# Remodelling a nanobody against the antiterminator LoaP

The target was LoaP, a transcription antiterminator from Eubacteriales. The sequence used may represent just one domain of the protein.

Target sequence: MSWYAIFVESGYEYEFCQFINKAKTYLLGDTQFNLLVPRRKVYERKHGIWKEVILKMFPGYVLIQTDSIYQFSYGGREGPHFIRFLKNGYDFLEIQPDEIELILLLADRDGLIDISHANLIQDRLVITDGPLVGREHIIKKIDKRKGRVKVEFTINESIRMIDLGINIHT

Starting nanobody (VHH) sequence: QVQLQESGGGLVQAGGSLRLSCAASGSIDSDDRMGWYRQAPGKEREFVAAITGLGFTRYADSVKGRFTISRDNAKNTVYLQMNSLKPEDTAVYYCAVALGGSWKFKYWGQGTQVTVSS

Residues are numbered sequentially along each chain, with no antibody numbering scheme. All structures and changes in binding described here were computed, and none was measured.

## The site

The nanobody sat mainly across two stretches of LoaP. One ran from a helix bearing Glu101, Leu105 and Leu106 into a loop with the charged residues Asp108, Arg109 and Asp110. The other ran from a strand at Thr128 and Asp129 into a loop spanning Gly130 to Arg135.

In the starting binder, CDR1 residues Asp29, Asp31 and Asp32 formed salt bridges with target Arg109. CDR2 and CDR3 each reached both stretches. The framework took part too: its Tyr37 hydrogen-bonded to the backbone of target Thr128, its Glu44 hydrogen-bonded to target Asn119, and its Phe47 lay against target Val133 and Gly134.

Each trial made one replacement in the best design so far, called the incumbent.

## Trial 1: Phe56 to Asn

Carrying Phe56 to Asn in CDR2, the binder was predicted to attach to LoaP more firmly. The phenylalanine ring had rested against Glu101 and Leu105 on the target helix, whereas asparagine touched only Leu105.

A large nonpolar ring is a poor neighbour for a carboxylate that prefers to stay hydrated, so a small polar side chain may have suited this spot better. The Asn56 variant became the incumbent.

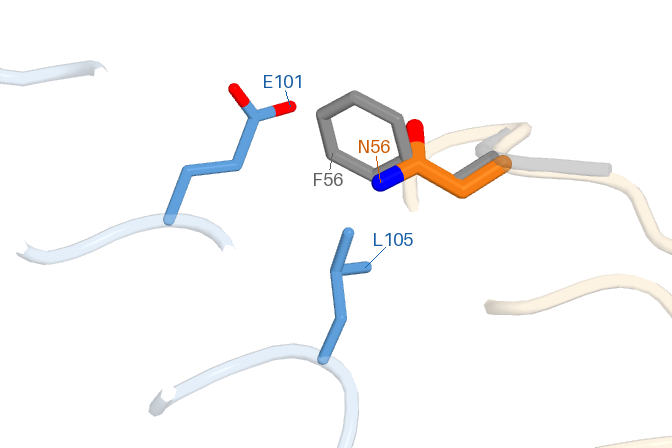
Binder Phe56 to Asn beside target Glu101 and Leu105, with the old side chain in gray, the new one in orange and target residues in blue. Only one of the repeated predictions is pictured each time, with dashes for its possible hydrogen bonds; the description keeps to bonds found in a majority of the models.

## Trial 2: Gly101 to Glu

Under Gly101 to Glu in CDR3, the predicted affinity moved sharply downward. The glycine had only grazed target Ala107, Asp108 and Arg109, and with glutamate the binder could not be placed reliably.

That left no new contacts to interpret. Crowding, or the loss of glycine's backbone freedom, could have been responsible. The incumbent kept Gly101.

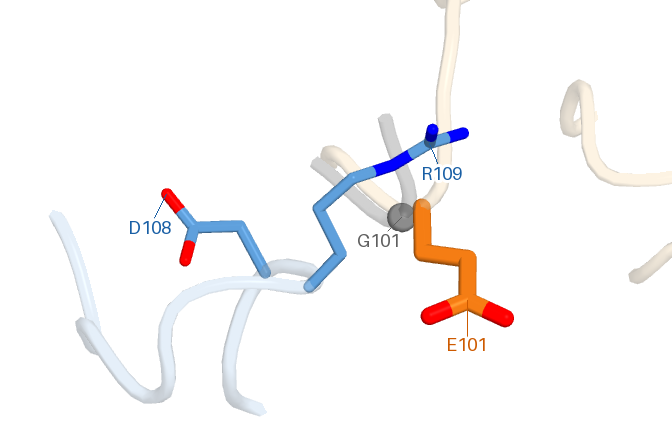
Binder Gly101 to Glu, with target Asp108 and Arg109.

## Trial 3: Asp31 to Ser

With Asp31 changed to Ser in CDR1, the computed affinity roughly held. Aspartate had leaned on target Arg109 and formed a salt bridge with it, and serine made a hydrogen bond to the same residue.

A neutral polar partner was apparently enough here, perhaps because other CDR1 aspartates still supplied negative charge. With no clear gain, the replacement was not carried forward.

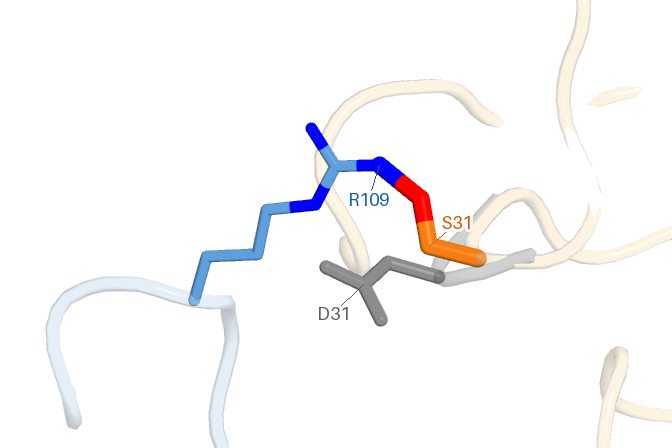
Binder Asp31 to Ser, with target Arg109.

## Trial 4: Tyr59 to His

The Tyr59 to His variant was modelled to bind about as tightly as the incumbent. At this CDR2 position, both rings made only glancing contact with target Gly134, so there was probably little at the interface to gain or lose. Tyr59 stayed.

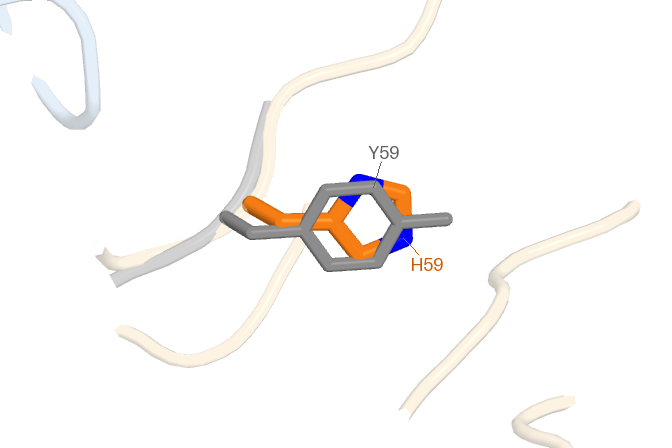
Binder Tyr59 to His, with no target residue near enough to be drawn.

## Trial 5: Asp31 to Arg

Carrying Asp31 to Arg, the binder was expected to attach far less firmly. The replacement removed the carboxylate that had paired with target Arg109, and no dependable bound arrangement emerged.

Serine had already shown that this negative charge could be spared. The likelier problem was therefore the arrival of a long, positive side chain facing the target's own arginine. The incumbent retained Asp31.

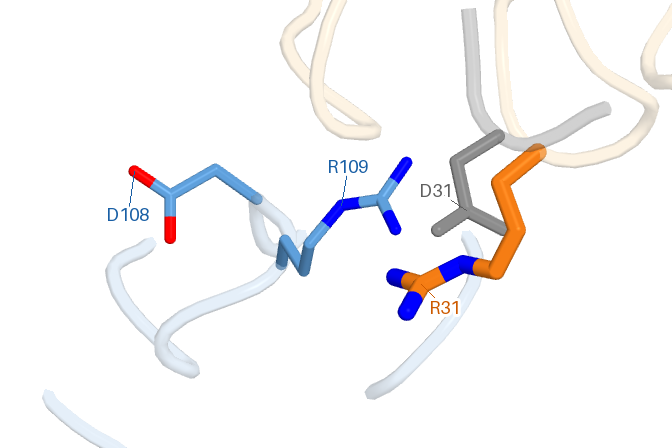
Binder Asp31 to Arg, with target Asp108 and Arg109.

## Trial 6: Arg58 to Leu

Under Arg58 to Leu in CDR2, the modelled affinity fell steeply. Arginine had tied the two stretches of the site together, hydrogen-bonding to the target backbone at Leu105, Pro131 and Val133. It had also lain against target Arg135 despite their shared charge.

The leucine variant's position on LoaP was uncertain. Its side chain cannot donate hydrogen bonds, which plausibly left the target's backbone carbonyls without a partner. The replacement was dropped.

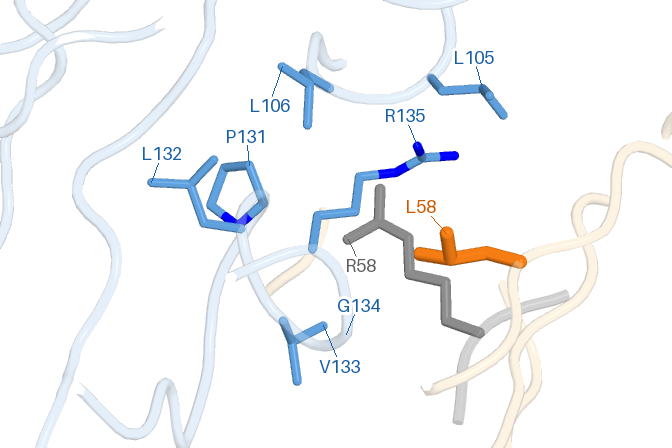
Binder Arg58 to Leu, with target Leu105, Leu106 and the loop from Pro131 through Arg135.

## Trial 7: Gly101 to Pro

As a result of Gly101 to Pro, predicted affinity decreased greatly. Where glycine had skimmed the target loop from Ala107 through Arg109, proline gave no trustworthy model of the complex.

Proline is uncharged, so charge alone could not account for the losses at this position. Its ring restricts the backbone and may have denied CDR3 a shape open to glycine. The incumbent was unchanged.

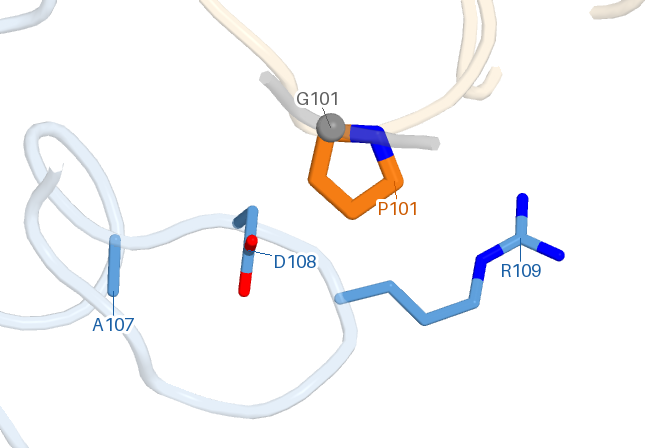
Binder Gly101 to Pro, with target Ala107, Asp108 and Arg109.

## Trial 8: Gly101 to Phe

The Gly101 to Phe variant was predicted to bind much less tightly than the incumbent. Glycine's light touch on the target loop again gave way to a complex too uncertain to read.

Acidic, cyclic and aromatic side chains had now fared alike, suggesting that glycine mattered for its small size or its flexibility. Phenylalanine was not kept.

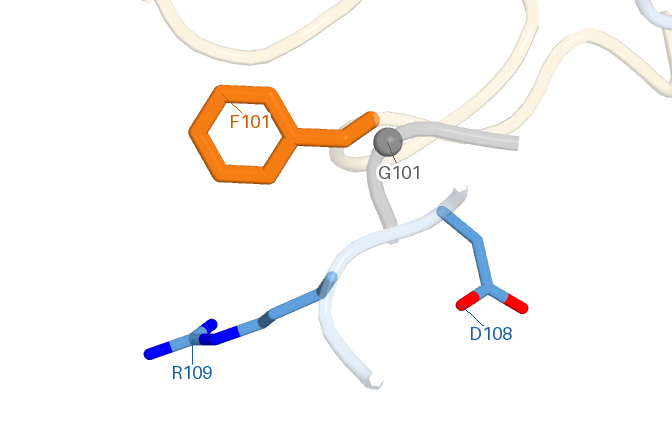
Binder Gly101 to Phe, with target Asp108 and Arg109.

## Trial 9: Arg58 to Lys

Carrying Arg58 to Lys, the binder was computed to attach less firmly. Lysine kept the hydrogen bonds to the target backbone at Pro131 and Val133 and added one at Gly130, but it merely rested against target Leu105 without bonding to it.

Elsewhere, binder Asn56 lost touch with that leucine, and binder Asp61 came near the like-charged target Glu136. New hydrogen bonds from binder Arg33 to target Ala107 and from binder Thr57 to target Arg135 evidently did not compensate. Lysine's compact amino group may bridge helix and loop less well than arginine's broad guanidinium. Arg58 remained.

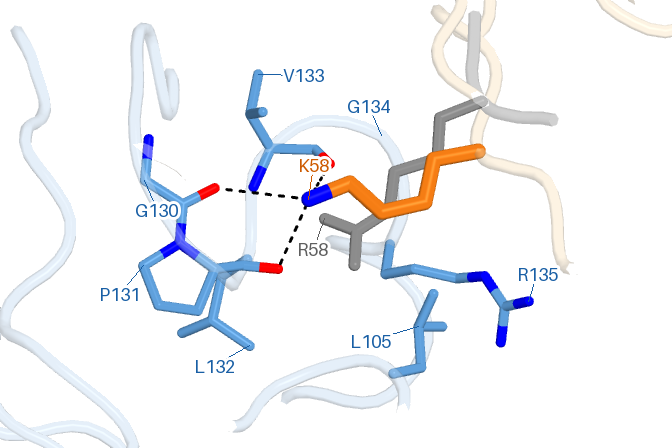
Binder Arg58 to Lys, with target Leu105 and the loop from Gly130 through Arg135.

## Trial 10: Gly100 to Arg

Under Gly100 to Arg in CDR3, the predicted affinity moved strongly upward. Glycine had offered a backbone-to-backbone hydrogen bond with target Arg109. Arginine preserved it, laid its side chain along Arg109 and formed a salt bridge with target Asp110.

This brought like charges close together, but arginines can stack, especially with a carboxylate nearby. The added packing and salt bridge probably outweighed the repulsion. This variant, with Asn56 and Arg100, became the incumbent.

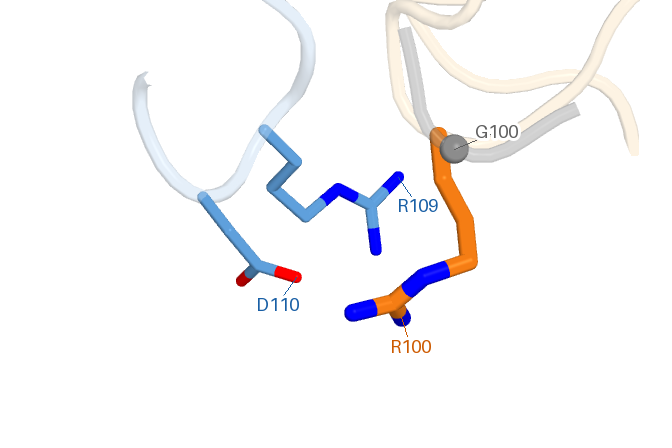
Binder Gly100 to Arg, with target Arg109 and Asp110.

## Trial 11: Phe105 to Ile

As a result of Phe105 to Ile in the binder's CDR3, computed affinity decreased sharply. Phenylalanine had scarcely reached target Asp129, yet the isoleucine variant could not be positioned with any certainty.

The target contacts did not explain so large a loss. The ring may have supported CDR3 from within the nanobody, in a way that branched isoleucine could not. Phe105 was retained.

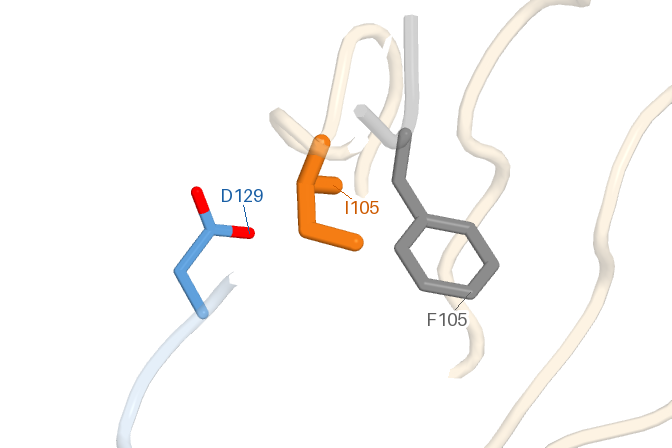
Binder Phe105 to Ile, with target Asp129.

## Trial 12: Gly101 to Arg

The Gly101 to Arg variant was modelled to bind far less tightly than the incumbent. In place of glycine's faint contacts, arginine hydrogen-bonded to the backbone of target Leu104 and pressed against target Asp108 and Arg109. Binder Asp31 also gained packing against Arg109.

These added contacts did not account for the outcome. As with the other replacements here, fitting in a side chain may have strained or crowded the loop. Gly101 stayed.

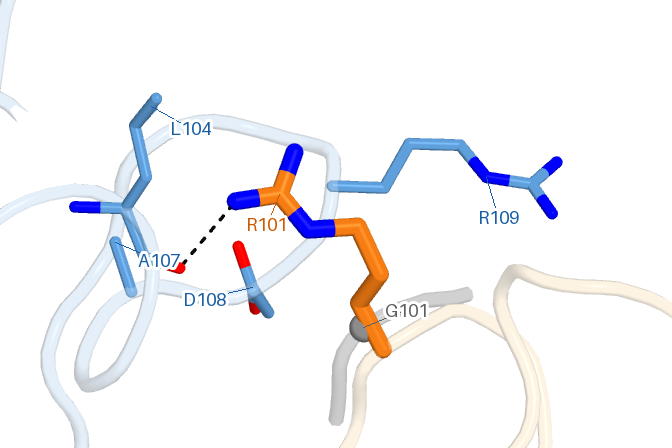
Binder Gly101 to Arg, with target Leu104, Ala107, Asp108 and Arg109.

## Trial 13: Arg33 to His

Carrying Arg33 to His in CDR1, the binder was predicted to attach more firmly. Arginine had hydrogen-bonded to the backbone of target Leu105, while histidine made no consistent contact with LoaP. Meanwhile, binder Trp103 regained a backbone-to-backbone hydrogen bond with target Gly130 that had been present in the starting design.

The benefit may thus have been indirect, with a shorter, mostly neutral residue letting CDR3 settle against the target. His33 joined Asn56 and Arg100 in the new incumbent.

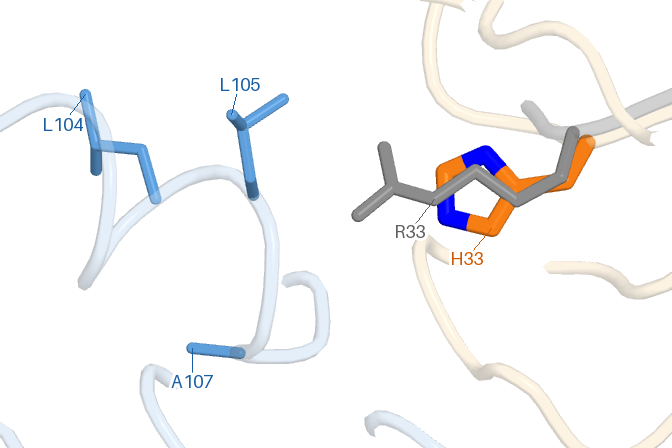
Binder Arg33 to His, with target Leu104, Leu105 and Ala107.

## Trial 14: Arg58 to Tyr

Under Arg58 to Tyr, the expected affinity dropped a long way. Tyrosine lay against target Leu105 and Arg135 but made none of arginine's hydrogen bonds to the target backbone. Binder Trp103 picked up contacts with target Val133 and Arg135, while binder Asn56 lost its contact with Leu105.

Packing seemed a poor substitute for those hydrogen bonds, even with the repulsion from target Arg135 removed. The incumbent kept Arg58.

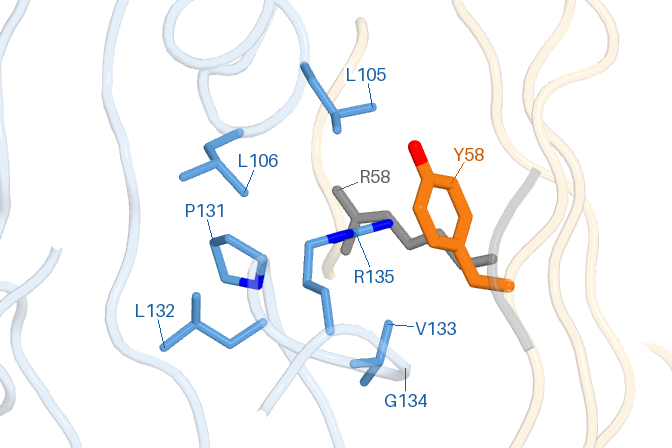
Binder Arg58 to Tyr, with target Leu105, Leu106 and the loop from Pro131 through Arg135.

## Trial 15: Thr57 to Gln

After Thr57 to Gln in CDR2, predicted affinity held about level. Threonine had only brushed target Arg135, and the longer glutamine did the same. Exchanging polar residues at this fringe of the interface apparently mattered little, and Thr57 was left in place.

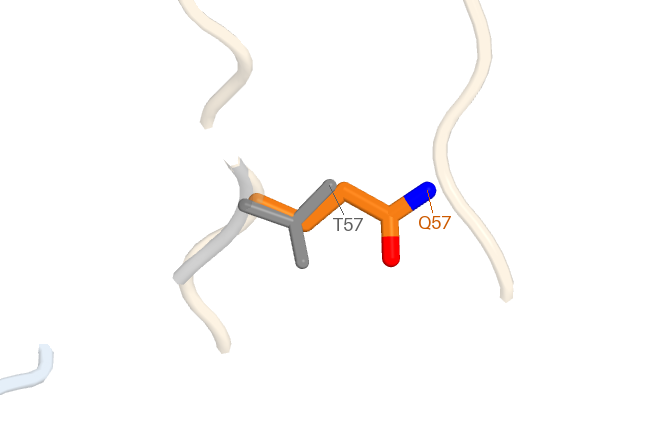
Binder Thr57 to Gln, with no target residue close enough to appear.

## Trial 16: Arg58 to Trp

The Arg58 to Trp variant was computed to bind much less tightly than the incumbent. It yielded no reliable bound structure, so its contacts were unknown.

A rigid, bulky indole with a lone NH donor probably could not reproduce arginine's bonds to the target backbone at Leu105, Pro131 and Val133. The replacement was discarded.

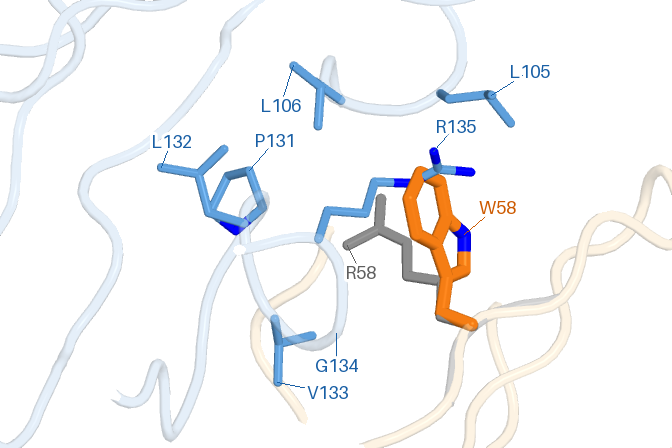
Binder Arg58 to Trp, laid onto the earlier design's pose, with target Leu105, Leu106 and the loop from Pro131 through Arg135.

## Trial 17: Arg100 to Pro

Carrying Arg100 to Pro, the binder was predicted to attach far less firmly. Proline hardly met target Arg109, losing both the backbone hydrogen bond to it and the salt bridge with target Asp110. Binder Asp29 and Asp31 also lost their salt bridges to Arg109, and binder Trp103 lost its backbone bond to target Gly130.

Binder Gly101 took over a backbone bond to Arg109, and binder Asp61 paired with target Arg124 while nearing the like-charged Glu136. Proline has neither a backbone NH nor a charge, and its rigidity may have spread the disruption beyond its own position. Arg100 was retained.

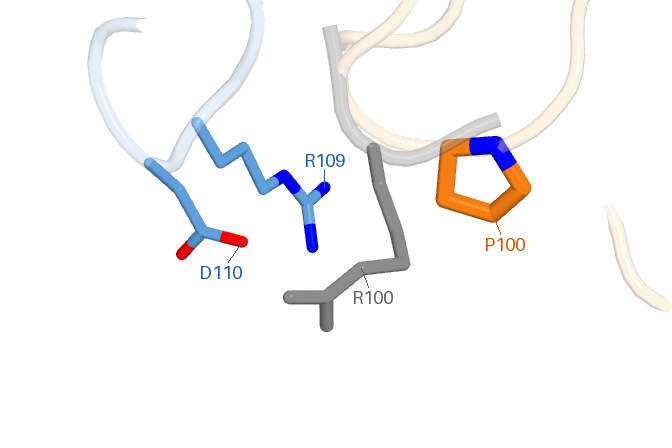
Binder Arg100 to Pro, with target Arg109 and Asp110.

## The final design

The best design overall came from trial 13 and combined Arg33 to His, Phe56 to Asn and Gly100 to Arg. It was predicted to bind far more tightly than the starting nanobody, and its interface was modelled with confidence.

Final sequence: QVQLQESGGGLVQAGGSLRLSCAASGSIDSDDHMGWYRQAPGKEREFVAAITGLGNTRYADSVKGRFTISRDNAKNTVYLQMNSLKPEDTAVYYCAVALRGSWKFKYWGQGTQVTVSS

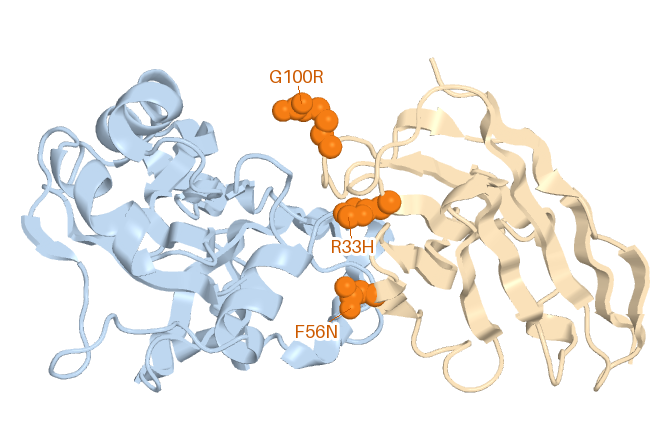
The whole final complex, with LoaP in pale blue, the nanobody in pale orange and the changed side chains His33, Asn56 and Arg100 as orange spheres.

## What LoaP wants from a binder

The predictions favored a binder that hydrogen-bonds to LoaP's exposed backbone. Binder Arg58 did this across helix and loop, and even lysine fell short of it. Binder Trp103 also spanned both stretches, supported by the framework's Tyr37, Glu44 and Phe47 and by a salt bridge from binder Lys104 to target Asp114, although none of these was varied.

At the target's charged loop, the models favored arginine at binder position 100, which bonded to the backbone of target Arg109 and paired with Asp110. Binder Asp29 and Asp31 met the Arg109 side chain, with serine an acceptable alternative at 31. Smaller polar residues were preferred to the originals at binder positions 56 (asparagine) and 33 (histidine), while 57 and 59 each tolerated the replacement tried.

The changes to avoid, by these predictions, were arginine at binder position 31, proline at 100, and aliphatic or aromatic residues at 58. The predictions also favored leaving binder Gly101 and Phe105 alone, however little either touched the target.